User: The target is a DUF4440 domain-containing protein from Streptococcus.

Target sequence: MTDTENIIALQAEIWDNILARNTKRLREIYPQDHLFRHVDGYYQILDEYLSTLASGTFRYYTYEPVKETVTFVDDSHAILHSRAKSDARIYGMHKVWRIDFKLGFKKVGGRWVPANEDEVGL

Starting minibinder: SNLEILKSIIEEVKGMDDEEELRKKIKYLIKVNPLPLPGVSSEEFIDAFIEWLEEKGLVPPSERRRRKRR

This is the structural model for those sequences.
Amino acid sequence: MTDTENIIALQAEIWDNILARNTKRLREIYPQDHLFRHVDGYYQILDEYLSTLASGTFRYYTYEPVKETVTFVDDSHAILHSRAKSDARIYGMHKVWRIDFKLGFKKVGGRWVPANEDEVGL
Amino acid sequence: SNLEILKSIIEEVKGMDDEEELRKKIKYLIKVNPLPLPGVSSEEFIDAFIEWLEEKGLVPPSERRRRKRR
């Protein structure tokens, strides 16, 4: 599989675990110091993000990728621009949300894993 | 907390009857008290939040939104 295909497959695996609320698997996928960036530059630490899934403050029922574009910074660092739709309850508001992420990925030991934004120039 | 920020916003806008003023007020409040919005634009959040406020009877419904509820 190409690096692009591997990154998209990792994104799909992450979302399978988000939908299942499998926070133990998500903690294994993400480095412990991972930061989730939100609108206006708010950064959420991994423990807080997983807590919002476990509590149901963010609860996702479906994930439908609309467009996924991978851009390589170098051979081992990439950015995925992911646009999707999700039937989700966010802060108690249940609807089909349009979600748009720019996500960092890095290759470590021949395997792609999530990267923080500063590692990929975001 | 994020739910505390949301509660504070609700109290500041409760009863507002002008949708343009309501929208501007919410936009300002989330700018100065940022909420985690997981890949969701502020515009989509504000639309959903106003609809939720109307549904809960916390602000009067707008004419535009009454058509969408049919």

Expert: The structures and binding outcomes here are predicted from a computer model of the interface, not measured.

User: What does F45L/A48Y do in the binder's third helix?

Expert: It gives a large predicted loss. In the parent, F45 rests against target M93 and A48 against target W97. The candidate has no reliable modelled placement, so crowding by the bulky tyrosine is only a possible cause.

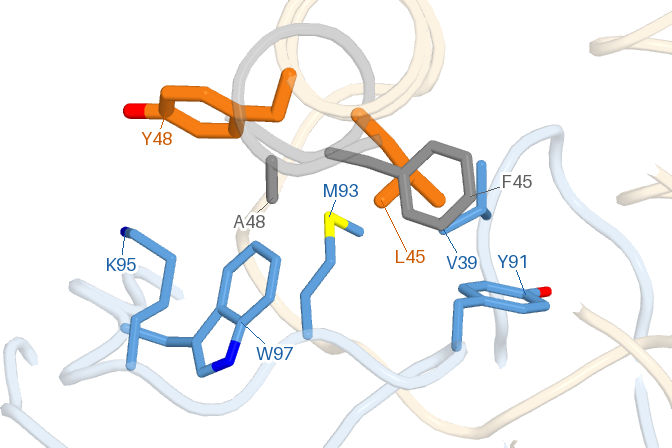
A48Y and F45L near target M93 and W97, with old side chains gray, new ones orange and target residues blue. Only one of the repeated predictions is pictured each time, with dashes for its possible hydrogen bonds; the text counts only contacts that most of the models share.

User: And L3E/P38L, in the first helix and the loop?

Expert: This comes out behind in the prediction. Binder L38 keeps proline's contacts with target H38 and F58, reaches target Y49 and F101, and adds a backbone hydrogen bond to H38. Binder E3 loses leucine's faint contact with target Y91. These contacts don't readily explain the loss.

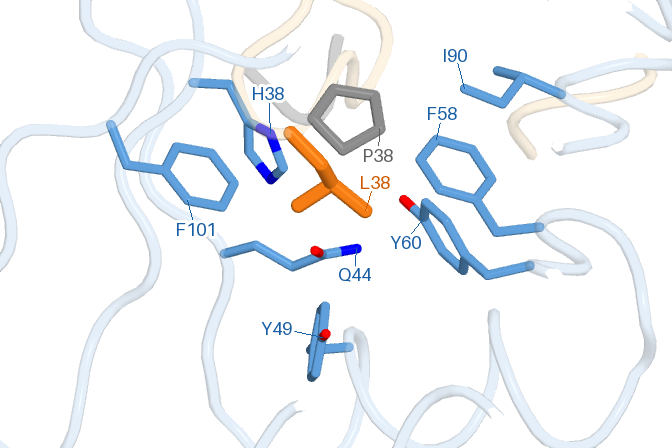
P38L beside target H38, Y49, F58 and F101.

User: What about G39H/E44Y?

Expert: It is computed to be strongly unfavorable, and the binder cannot be placed with confidence. The parent's loop residue G39 hydrogen-bonds backbone to backbone with target D100. Its E44, in the third helix, forms a salt bridge with target K95, lies against W97 and hydrogen-bonds to the R98 backbone. Aromatic replacements could disturb either site.

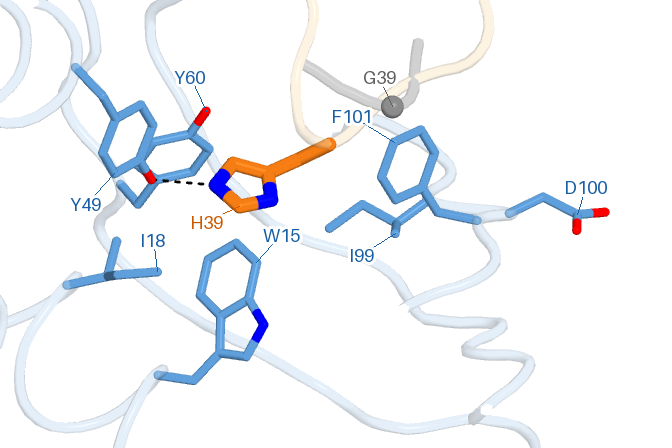
G39H near target I99, D100 and F101.

User: How does L6F/L37I fare?

Expert: It is predicted to be tolerated, with no real change, so the parent stays. In the first helix, F6 engages target Y91 and M93, where leucine only brushes Y91. In the loop, I37 loses a backbone hydrogen bond to target H38. The effects may cancel.

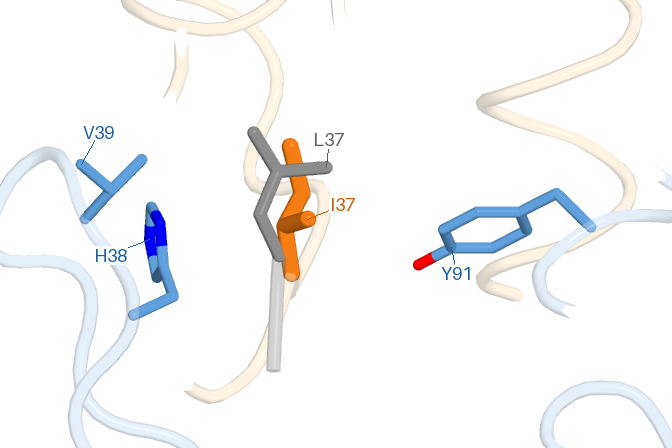
L37I beside target H38, V39 and Y91.

User: What happens with G39M/A48Y?

Expert: The predicted effect is strongly negative. Binder M39 meets target W15 and F101 but gives up the bond to D100. Binder Y48 spreads over target M93, K95 and W97 and hydrogen-bonds to the H94 backbone. Added packing apparently cannot compensate for replacing these small residues.

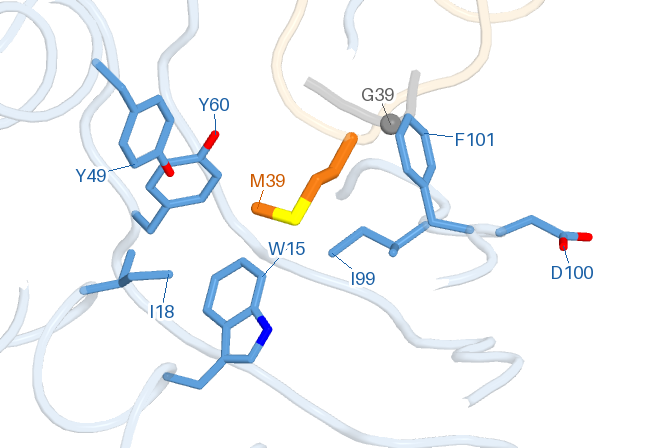
G39M near target W15, D100 and F101.

User: And G39M/E44D?

Expert: That pair is predicted to be damaging. Methionine again trades the target D100 bond for nonpolar contacts. Binder D44 keeps its charge but loses the salt bridge to target K95 and only grazes W97 and R98, plausibly because aspartate is shorter.

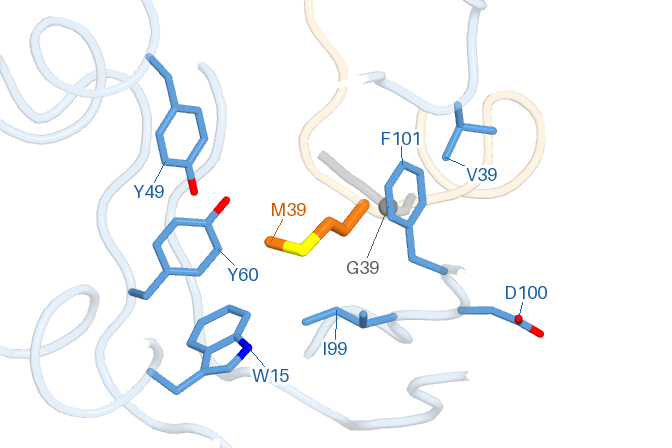
G39M among target W15, I99, D100 and F101.

User: What does L37R/G39Q/E44R do?

Expert: It falls far behind in the prediction, with no dependable bound structure. All three parent residues make hydrogen bonds to the target, and reversing the charge of E44 could also repel target K95.

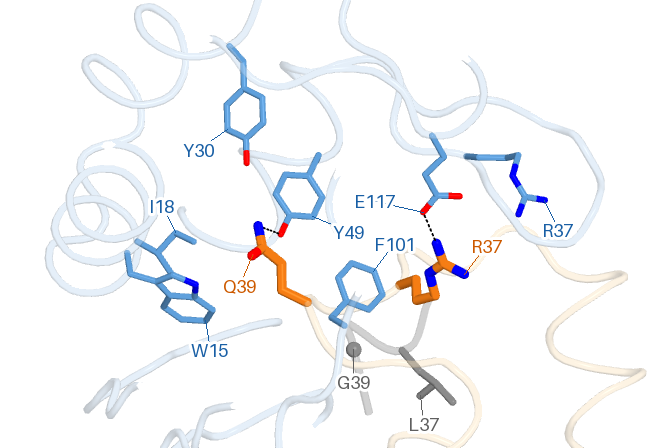
G39Q and L37R with target W15, R37, F101 and E117.

User: How about L3W/V40W?

Expert: The predicted loss is large. Binder W3 leans on target Y91, while W40 in the loop keeps valine's contact with target W97 and adds F101. However, neighboring G39 loses its bond to target D100, suggesting that the large ring displaces the loop.

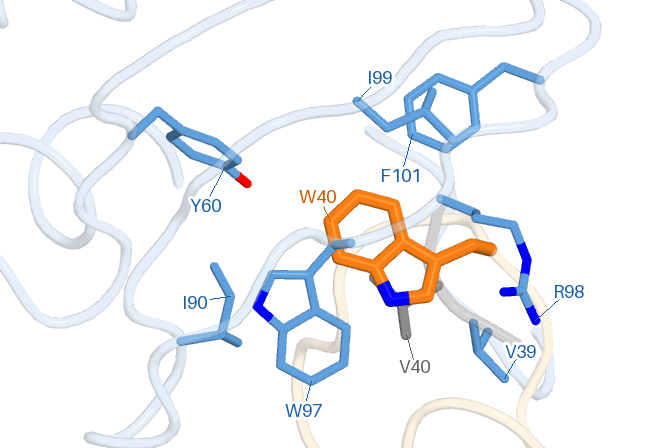
V40W near target I90, W97 and F101.

User: And L37F/F45W?

Expert: This is computed to be highly unfavorable. Binder F37 retains the backbone bond to target H38 and gains I90, Y91 and W97 as partners, while binder W45 still meets target M93. The contacts leave the loss unexplained.

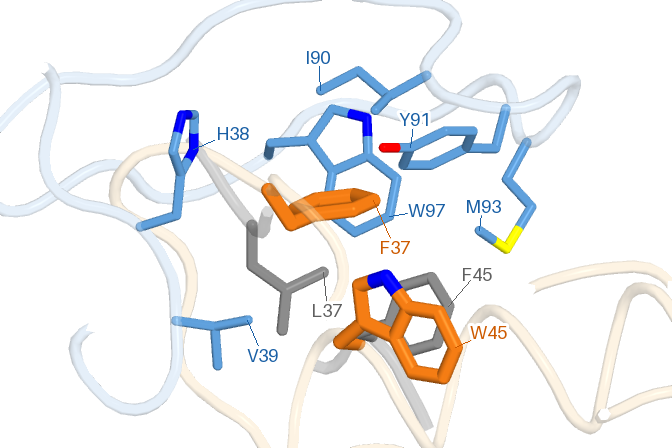
L37F and F45W with target H38, Y91, M93 and W97.

User: What comes of P38Y/G39N/E44Y?

Expert: It is predicted to be severely damaging, and no trustworthy placement emerges. The mutations replace the proline against target H38 and F58, the glycine bonded to target D100 and the glutamate paired with target K95. Their individual costs cannot be separated.

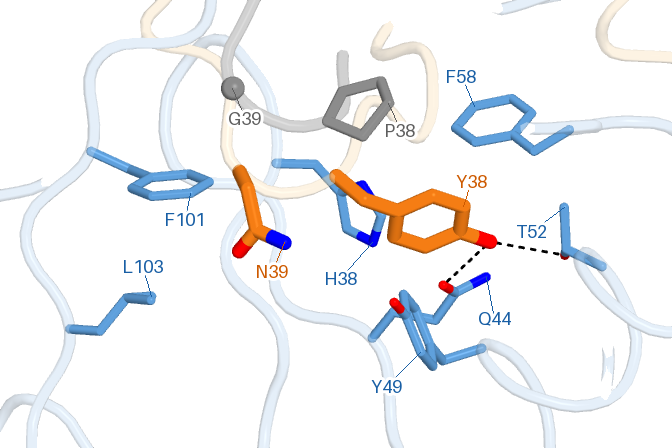
P38Y and G39N near target H38, F58 and F101.

User: What about N2M/E44Q/A48G?

Expert: It comes out far behind in the prediction. In the first helix, M2 contacts target Y91 as asparagine does. Binder Q44 leaves target K95, W97 and R98 for D100, and G48, lacking alanine's methyl group, hardly reaches target W97. The binder shifts, gaining some nonpolar contacts, but its G39 parts from target D100 and its V40 from target W97.

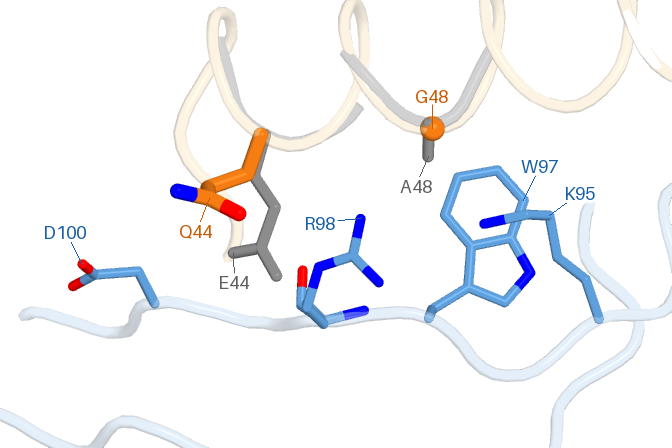
E44Q and A48G near target K95, W97, R98 and D100, with the old binder overlaid on the new pose.

User: How does N2P/V40I do?

Expert: It gives a predicted gain and becomes the parent. Binder P2 keeps the contact with target Y91, and proline is often comfortable at the start of a helix. Binder I40 holds target W97 and also reaches I90. One extra carbon may improve the fit without tryptophan's bulk, though either mutation could be responsible.

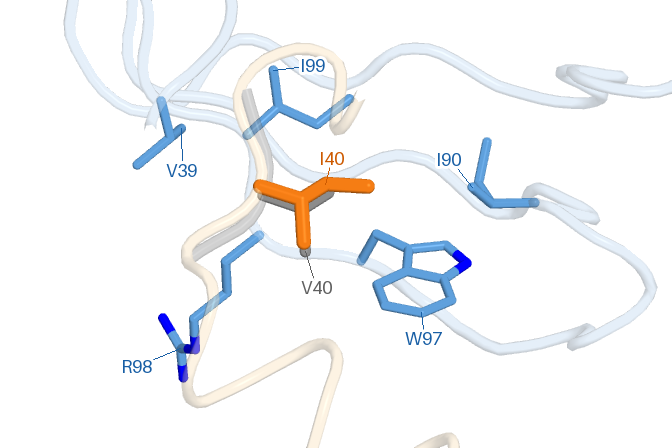
V40I beside target I90 and W97.

User: What does L6F/I10V do on that parent?

Expert: The predicted effect is positive, and both mutations carry forward. Binder F6 spans target Y91 and M93, whereas leucine meets only Y91, and binder P2 gains contact with target E48. The broader ring plausibly suits this nonpolar patch. Position 10, also in the first helix, has no lasting target contact before or after, but could act indirectly.

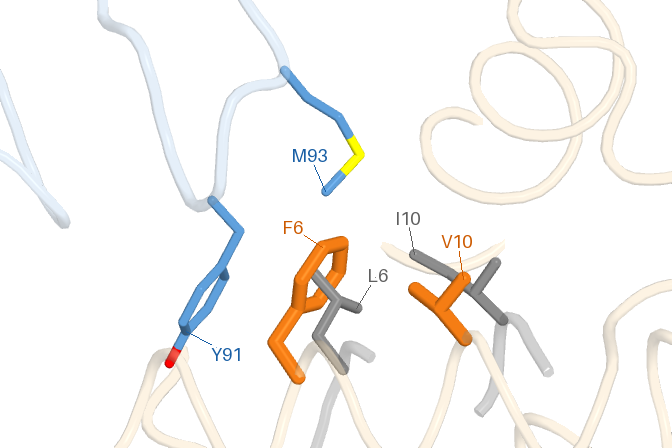
L6F and I10V with target Y91 and M93.

User: And L37E/I40L?

Expert: This candidate is computed to be very unfavorable. Binder E37 loses the backbone bond to target H38 and most of the contact with V39. Binder L40 keeps target W97 but exchanges I90 for I99. A charge beside nonpolar surface, or the altered branching at position 40, may be the cost.

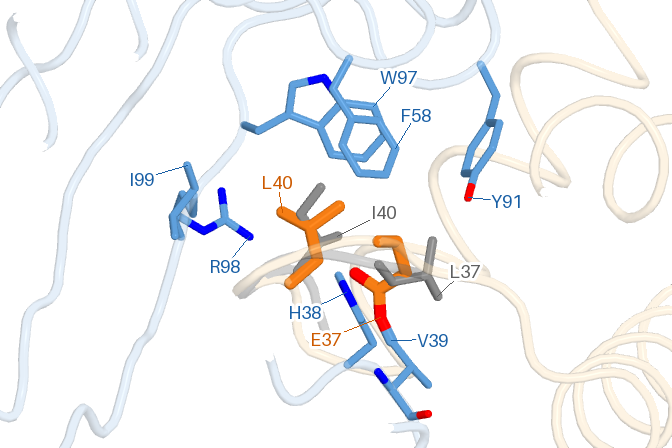
I40L and L37E near target H38, V39, W97 and I99.

User: What happens with P34K/L37H/F49M?

Expert: It is predicted to be advantageous and becomes the parent. In the loop, K34 keeps the contact with target Y42 and adds a backbone hydrogen bond to it, perhaps because lysine frees the backbone from proline's ring. Binder H37 only skims target H38 and V39, losing leucine's backbone bond, while M49 in the third helix stays against target M93. Elsewhere, binder P38 gains target F101 and binder F45 gains target Y91 and W97, although I40 loses target I90. The benefit may lie in this overall resettling.

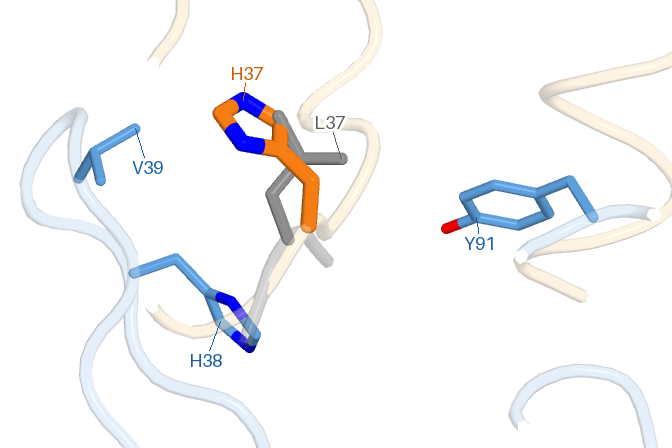
L37H beside target H38, V39 and Y91.

User: How about A48L/W52I, in the third helix?

Expert: A large loss is predicted. Binder L48 touches target K95 and W97, I52 still meets target M93, and binder H37 picks up a backbone bond to target H38. Those contacts offer no clear cause. Leucine may be too large, or isoleucine may cover M93 less well than tryptophan.

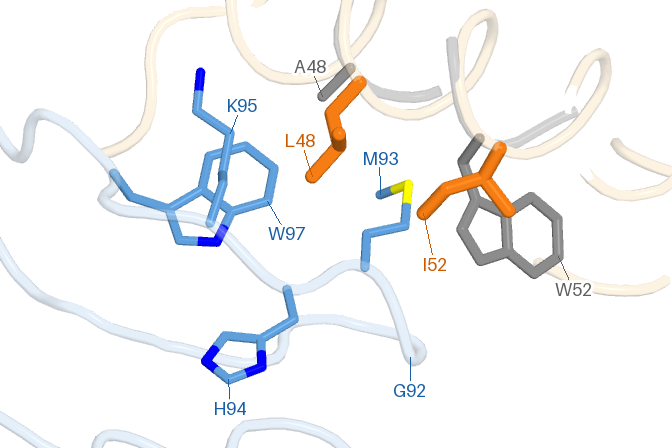
A48L and W52I near target M93, K95 and W97.

User: And L3M/E44Q?

Expert: It comes out about level in the prediction and is not kept. Binder Q44 loses the parent's salt bridges, now to both target K95 and R98, but preserves the packing against W97 and R98 and the bond to the R98 backbone. Binder M3 settles against target T57 and Y91, and binder L35 gains a backbone bond to target Y42, possibly offsetting the lost charge.

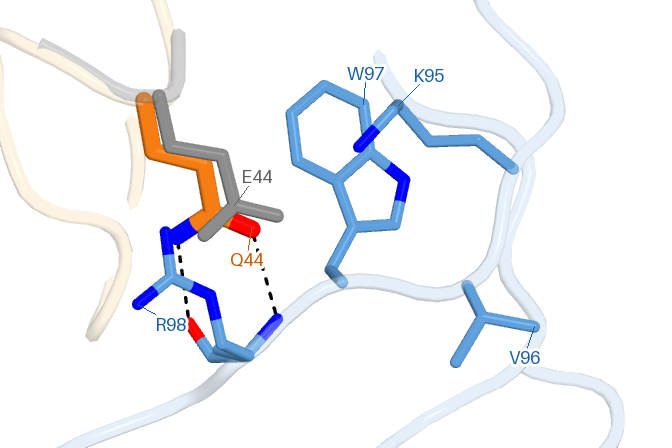
E44Q beside target K95, W97 and R98.

User: What does E19D/E20R do?

Expert: The predicted effect is neutral, and the parent is unchanged. Both positions lie in the second helix and make no persistent target contact in either form, which probably explains why even a charge reversal is tolerated.

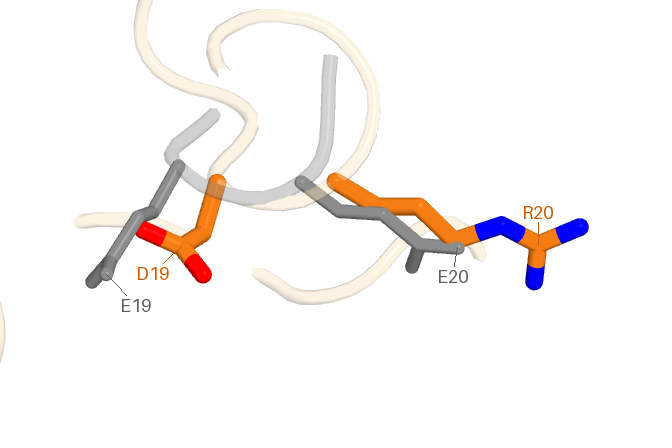
E19D and E20R, with no target residue close enough to draw.

User: What about F6L/E44Q?

Expert: It is computed to be unfavorable. Binder L6 keeps target Y91 but loses M93, and binder Q44 again lacks the salt bridges. Binder P2 also leaves target E48, and binder M49 leaves target M93. Since E44Q is tolerated alongside L3M, losing the phenylalanine is a likely contributor, though it is not isolated.

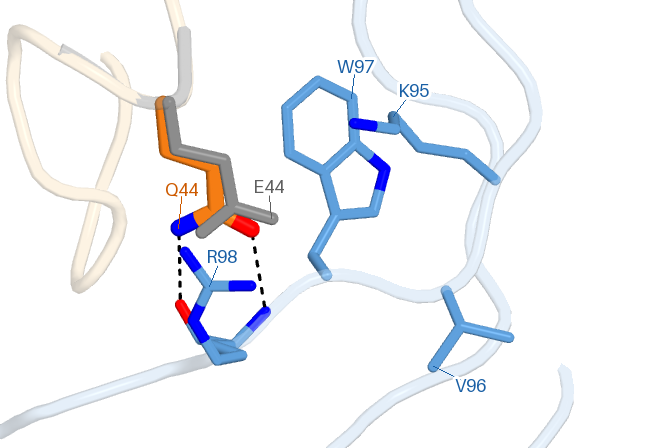
E44Q with target K95, V96, W97 and R98.

User: Which design is best overall?

Expert: The parent carrying N2P/L6F/I10V/P34K/L37H/V40I/F49M is the best. It comes out far ahead of the start in the prediction, with a confidently modelled interface.

Final sequence: SPLEIFKSIVEEVKGMDDEEELRKKIKYLIKVNKLPHPGISSEEFIDAMIEWLEEKGLVPPSERRRRKRR

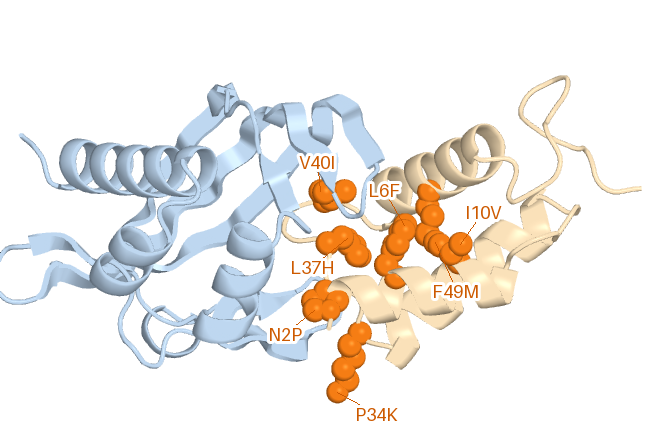
The final complex, with the target pale blue, the binder pale orange and side chains that differ from the start as orange spheres.

User: What does this target want from a binder?

Expert: The predictions favor nonpolar cover over target Y91, M93 and W97, although mutations always come in groups, so each preference is an inference. Binder P2 and aromatic F6 provide that cover from the first helix, and F45, small A48, M49 and W52 from the third.

In the binder's loop, they favor a backbone bond from position 34 to target Y42, prolines at 36 and 38 against target H38 and F58, glycine at 39 bonded to target D100, and isoleucine at 40 against target W97. Binder position 44 appears to need a polar side chain long enough to reach the target R98 backbone, with glutamate adding salt bridges to K95 and R98.

Candidates fare worse when they replace binder G39, F45 or A48, put tryptophan or leucine at 40, or put glutamate, arginine or phenylalanine at 37. Several of them gain contacts, so the predictions favor a close fit that preserves the backbone bond to target D100 over simply adding bulk.